# Minibinder design against a Clostridium RinA-family activator

The target was a RinA-family phage transcriptional activator from Clostridium.

Target sequence: MNRYTQEQQIAEWLREYNSYKAGIENLTETLNDLSEEGLGINYDKDPSGPTNKFNSRVENVVIKIDKLNIKHRIKIMTNIVNSVDRALASLTDIQRKIIISRCIEGKYYYQFCYQLCISERTARRIKKEALHQMSIVIFGKE

Starting binder sequence: SSNKEKALLVKKNMRKAIKEYEENVNEDGDFNQKIYDEVLDLLDDYKELSPEDKKIAGEEIIVIQEIAKKLKKLRKKARQ

Structure prediction before any mutation:
Amino acid sequence: MNRYTQEQQIAEWLREYNSYKAGIENLTETLNDLSEEGLGINYDKDPSGPTNKFNSRVENVVIKIDKLNIKHRIKIMTNIVNSVDRALASLTDIQRKIIISRCIEGKYYYQFCYQLCISERTARRIKKEALHQMSIVIFGKE
Amino acid sequence: SSNKEKALLVKKNMRKAIKEYEENVNEDGDFNQKIYDEVLDLLDDYKELSPEDKKIAGEEIIVIQEIAKKLKKLRKKARQ
């Protein structure tokens, strides 16, 4: 994957950054709820025959598969957030302010450029330099 | 890392921006800040390409340049 493609991928992760963080919290709560149910409670309140035992086994397998899927999703989203956090930490203050304002918060250049005392053209250049630096941190050099 | 791959991705992004412009342009001629910022970023990306890679990125640049001109006029009018 070339450097430009990596920078485009990072821009996409930045747009979804807050959604990833909120999603991790929600999925963690869902996983905790499923773990409490797994502490010895079956959904079949009154098992009374082979059909009920079969259905209880199927429900337990479905719950286990759901937990694995949720853990996998949490892992993927957490890796993205941690990678973005490390990349943001590598930026200069002006680079970081531009990335947060433009790429995470979705602000237009005119909404923040004057506060930073730079032109919109300069902000576009610095954004590209920042995405390049982030790609090095996340994907490695070369 | 290939300059040809970057040129093809710039072409793809220009096509997306053209489609987004056509879907969101209205007859009242309202300025669209989102598309304006995107188009200027694309012009900068195109400008960094070598002459050979600019040929690969293709004729979409002509349409992007026209969109940029229209949006610059609208921006001047709106900011008065």

All structures and outcomes here were computed, and none was measured in an experiment.

## 1. Position 13

Introduced into the starting design, N to H at position 13 produced a large predicted loss in binding. On the binder's first helix, N13 had hydrogen-bonded to target Q8. The variant could not be placed reliably, perhaps because a ring cannot reproduce the small amide's bonding geometry.

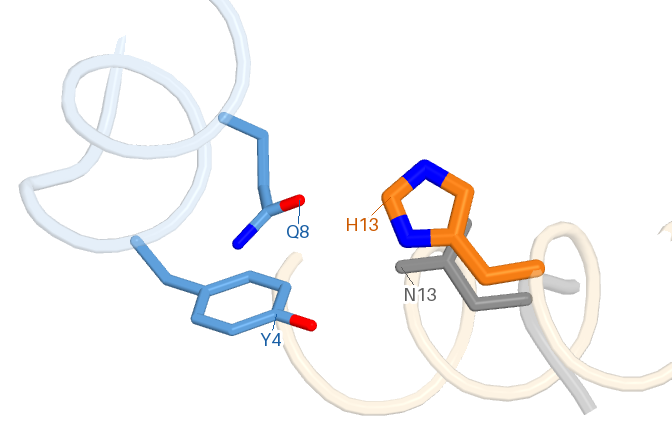
N to H at position 13 beside target Y4 and Q8, with the old side chain gray, the new one orange and target residues blue. Each close-up shows one of several predicted models, with close polar atoms joined by dashes; the text counts only contacts that most of the models share.

## 2. Positions 9, 33 and 44

With L to M at position 9, Q to R at 33 and D to N at 44, the variant was expected to bind far more weakly than the incumbent, the best design so far. L9 had packed against target Y4 and Q8, Q33 against target Y108 and Y110, and D44 had paired with target R124. No dependable pose emerged, and the edits' effects could not be separated.

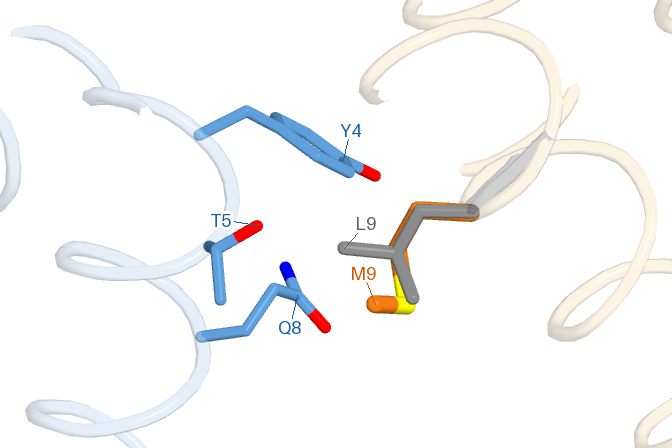
L to M at position 9, overlaid on the earlier pose, with target Y4, T5 and Q8.

## 3. Position 37

With D to E at position 37, the modelled binder gripped the target worse. D37, on the second helix, had rested against target Y109 and hydrogen-bonded to its backbone, despite the like charge of target E120 nearby. The variant's placement was uncertain, but the shorter acid may fit this spot better.

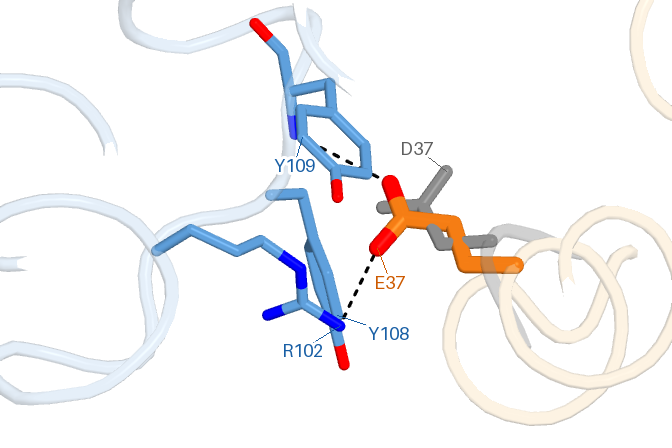
D to E at position 37 with target R102, Y108 and Y109.

## 4. Position 41

In silico, affinity fell sharply with D to N at position 41. This second-helix aspartate had formed a salt bridge with target K127, hydrogen bonds with Y109 and K128, and packing with R124. The variant lacked a trustworthy pose. Since asparagine is similar in size, the lost charge was the likely cause.

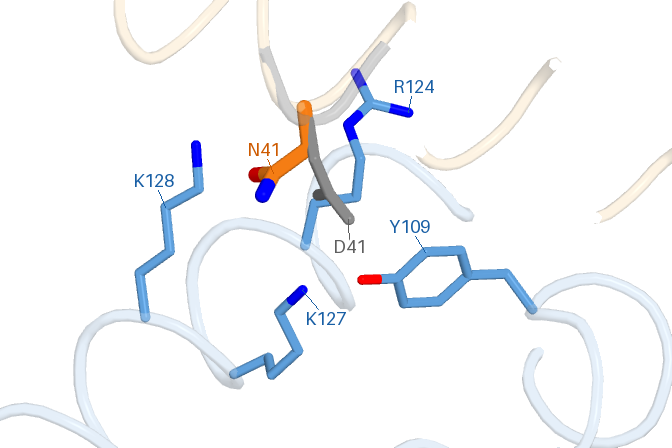
D to N at position 41, overlaid on the earlier pose, with target Y109, R124, K127 and K128.

## 5. Position 5

E to D at position 5 produced a predicted loss in binding. E5, early in the first helix, had hydrogen-bonded to target N2 and T5. D5 only grazed N2, suggesting that the shorter side chain reached this region less readily.

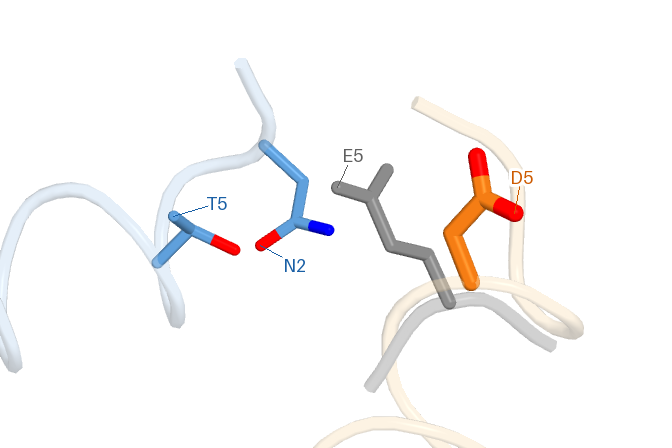
E to D at position 5 with target N2 and T5.

## 6. Positions 9, 37 and 44

Combining L to Y at position 9, D to E at 37 and D to R at 44 was expected to weaken binding greatly. The model found no convincing pose. The position 37 edit had already fared poorly alone, and R44 might repel target R124, the former partner of D44.

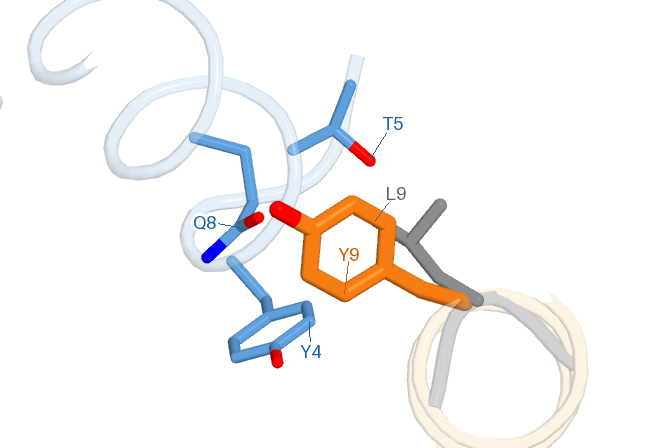
L to Y at position 9, overlaid on the earlier pose, with target Y4, T5 and Q8.

## 7. Position 9

With L to F at position 9, the predicted grip was weaker. F9 still packed against target Y4 but touched T5 in place of Q8. Leucine's compact, branched shape may suit this surface better than a ring.

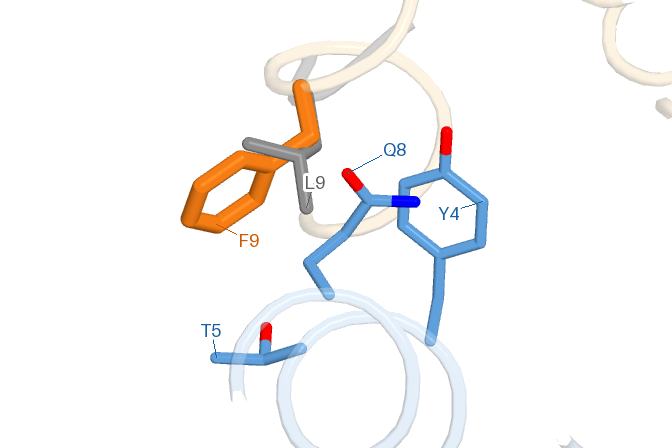
L to F at position 9 with target Y4, T5 and Q8.

## 8. Position 40

Computed affinity improved with L to Q at position 40, and this variant became the incumbent. Both side chains packed against target R124 from the second helix, so the contacts did not explain the gain. A polar amide may be more compatible with this charged neighbourhood.

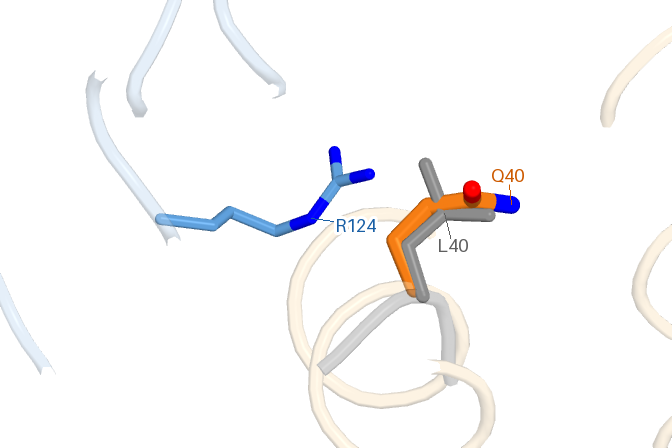
L to Q at position 40 with target R124.

## 9. Positions 36, 45 and 75

Together, Y to R at position 36, D to I at 45 and R to E at 75 produced a large predicted loss in binding. Y36 had only brushed target E120, but D45 had engaged target Y4 and K128, and R75, on the third helix, had paired with E120. The variant's pose was unresolved. Removing both salt bridges probably contributed, although no edit was isolated.

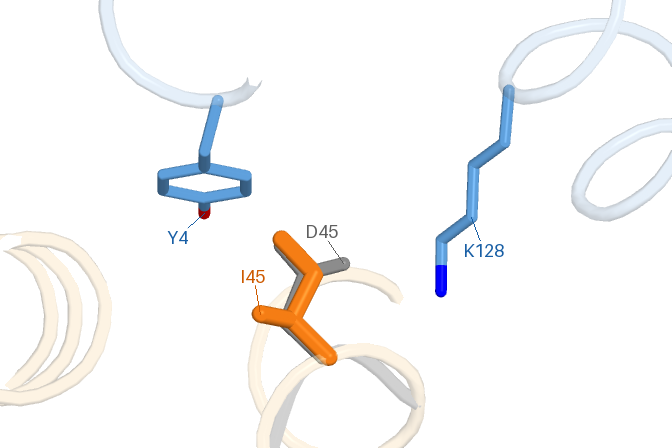
D to I at position 45, overlaid on the earlier pose, with target Y4 and K128.

## 10. Positions 36, 37 and 47

A variant with Y to L at position 36, D to E at 37 and K to E at 47 was expected to bind much more weakly. Neither L36 nor E47 held a steady target contact. E37 gained a salt bridge to target R102 and, along with binder D30, contact with target Y108. However, binder D41 lost its hold on target Y109 and R124, which may have outweighed those additions.

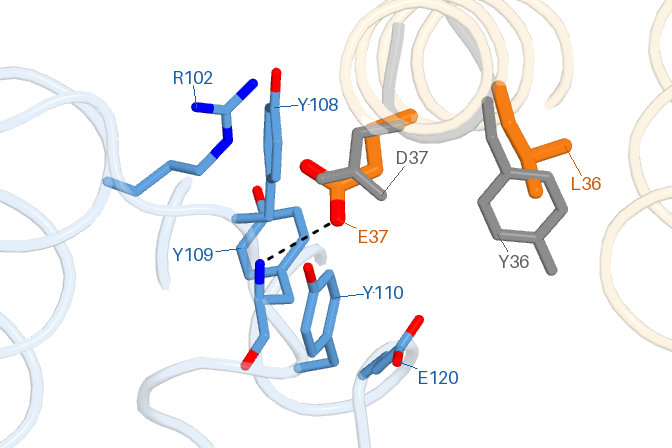
D to E at position 37 and Y to L at 36, with target R102, Y108, Y109, Y110 and E120.

## 11. Position 45

With D to Y at position 45, the modelled grip loosened. D45, on the second helix, had hydrogen-bonded to target Y4 and formed a salt bridge with K128. Y45 merely lay against K128, apparently a poor substitute for those polar interactions.

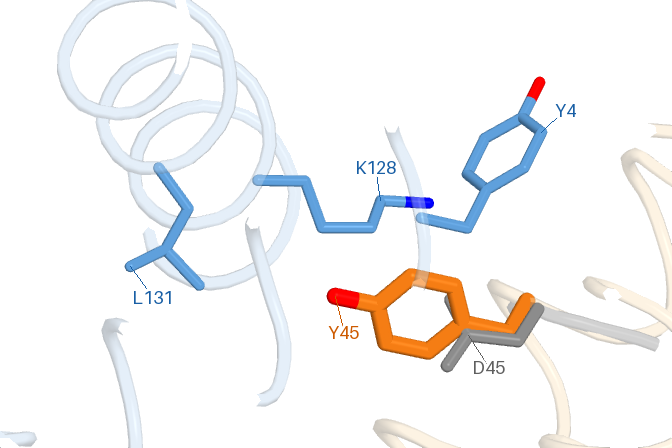
D to Y at position 45 with target Y4, K128 and L131.

## 12. Position 41

In silico, D to E at position 41 raised affinity, giving a new incumbent. E41 kept the contacts with target Y109, R124 and K127 and added a salt bridge to R102. The extra methylene probably let the carboxylate span R102 and K127.

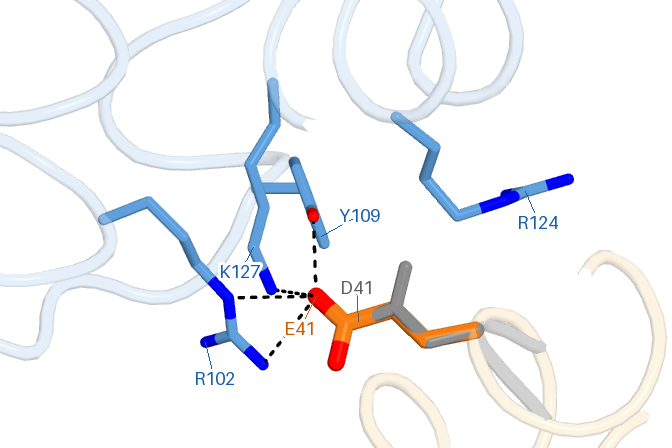
D to E at position 41 with target R102, Y109, R124 and K127.

## 13. Positions 5, 9 and 79

Introducing E to D at position 5, L to H at 9 and R to Q at 79 lowered predicted binding. D5 and H9 gained hydrogen bonds to target N2 and T5, respectively. However, H9 no longer packed against target Q8, binder V10 left target Y4, and Q79 lost the contact R79 had made with target Y110. Poorer packing may have offset the new bonds.

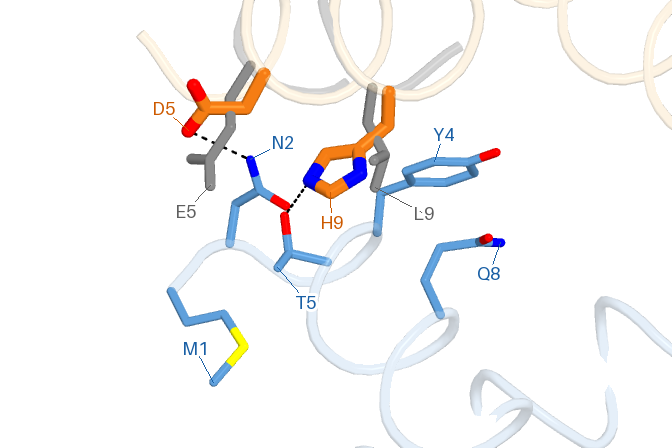
L to H at position 9 and E to D at 5, with target M1, N2, Y4, T5 and Q8.

## 14. Position 79

With R to F at position 79, the variant was expected to bind about as tightly as the incumbent, which was retained. F79, at the end of the third helix, lost the packing against target Y110, so that contact appeared dispensable.

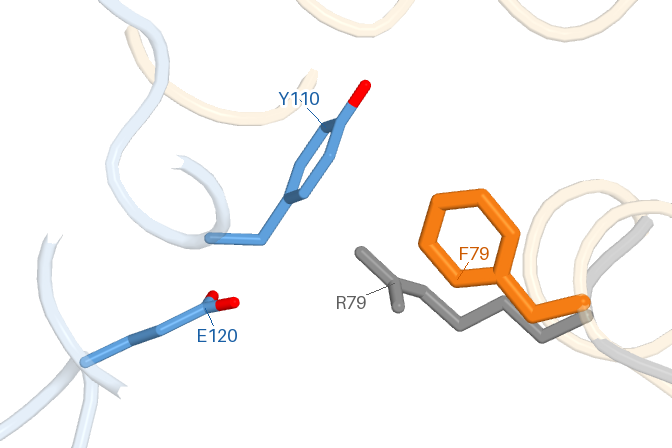
R to F at position 79 with target Y110 and E120.

## 15. Position 38

With E to K at position 38, the predicted grip was far worse. E38, on the second helix, had only skimmed target R102, and K38 made no lasting contact. Direct contacts did not account for so large a loss, though reversing a charge near the target's basic patch could cause repulsion.

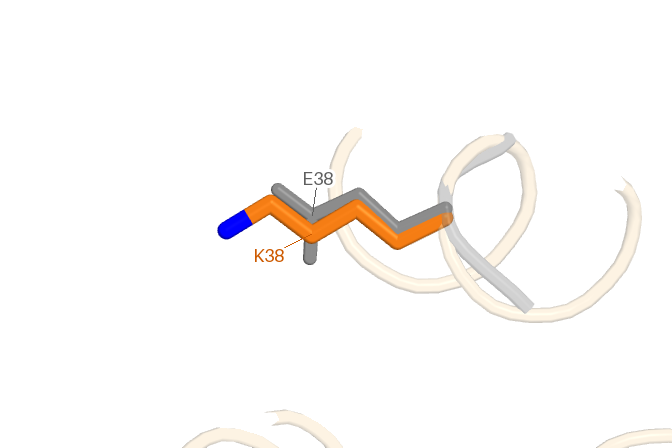
E to K at position 38, with no target residue near enough to be drawn.

## 16. Positions 6, 33 and 66

Computed affinity rose with K to T at position 6, Q to P at 33 and E to K at 66, and all three were carried forward. T6 kept the packing against target Y4 and added a hydrogen bond to N2. P33, early in the second helix, lay against target Y108 and Y110 as Q33 had, and proline rings often pack well on aromatics. Position 66 made no stable contact before or after. No single edit could be credited.

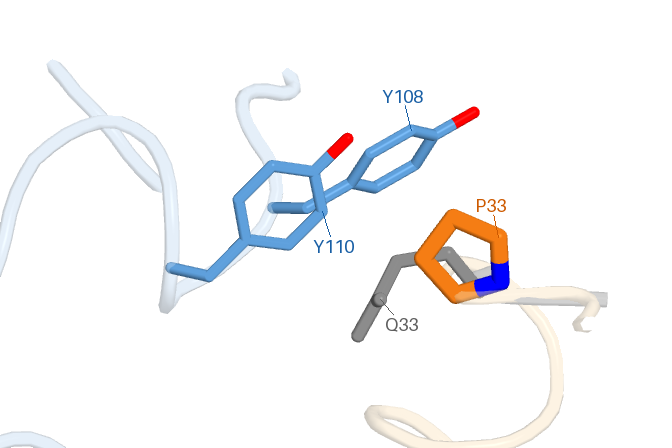
Q to P at position 33 with target Y108 and Y110.

## 17. Positions 5, 34 and 41

Together, E to A at position 5, K to R at 34 and E to Q at 41 produced a predicted loss in binding. A5 scarcely reached target N2, while R34 preserved the packing against target Y108. Q41 hydrogen-bonded to target K127 but gave up the salt bridges and the contact with Y109. This echoed trial 4, although the charge loss was not isolated here.

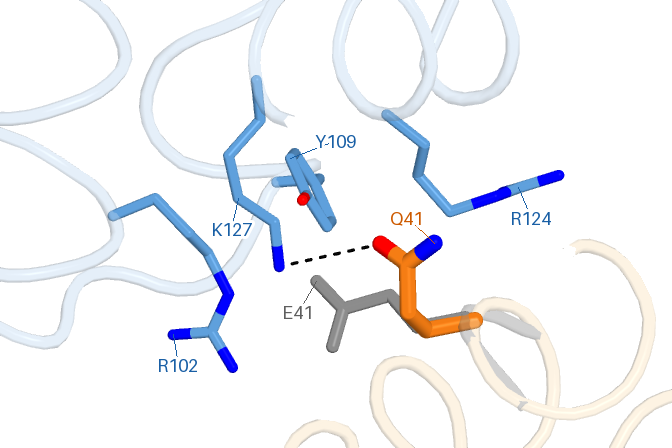
E to Q at position 41 with target R102, Y109, R124 and K127.

## The best design and what the target favored

The best design came from trial 16 and was predicted to bind far better than the start. Its confidently modelled complex carried the edits to T6, P33, Q40, E41 and K66.

Final binder sequence: SSNKETALLVKKNMRKAIKEYEENVNEDGDFNPKIYDEVQELLDDYKELSPEDKKIAGEEIIVIQKIAKKLKKLRKKARQ

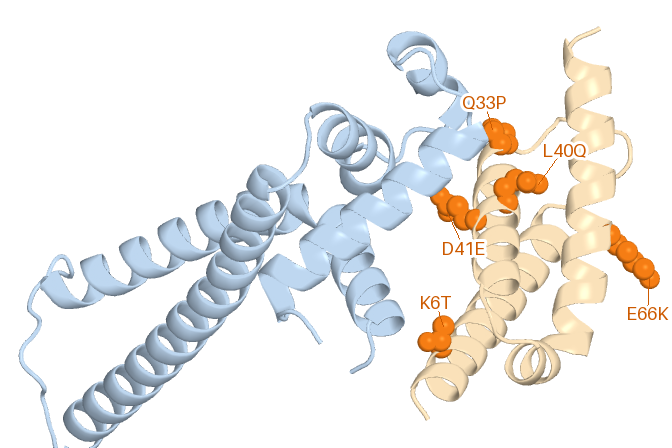
The whole final complex, with the target pale blue, the binder pale orange and side chains that differ from the start as orange spheres.

The predictions favored an acidic second helix facing the target's basic residues. Binder E41 paired with target R102 and K127, D44 with R124, and D45 and E48 with K128. Position 41 did best with the longer acid, whereas position 37 preferred aspartate against target Y109. Glutamine outperformed leucine at position 40.

On the first helix, the models favored leucine at position 9 and asparagine at 13 against target Y4 and Q8, and glutamate at 5 near target N2. Binder T6, V10, P33, K34 and R75 also contributed contacts, but their individual value was untested.

The predictions argued against neutralizing positions 41 or 45, placing lysine at 38, shortening position 5, or introducing aromatic rings at 9 or 13.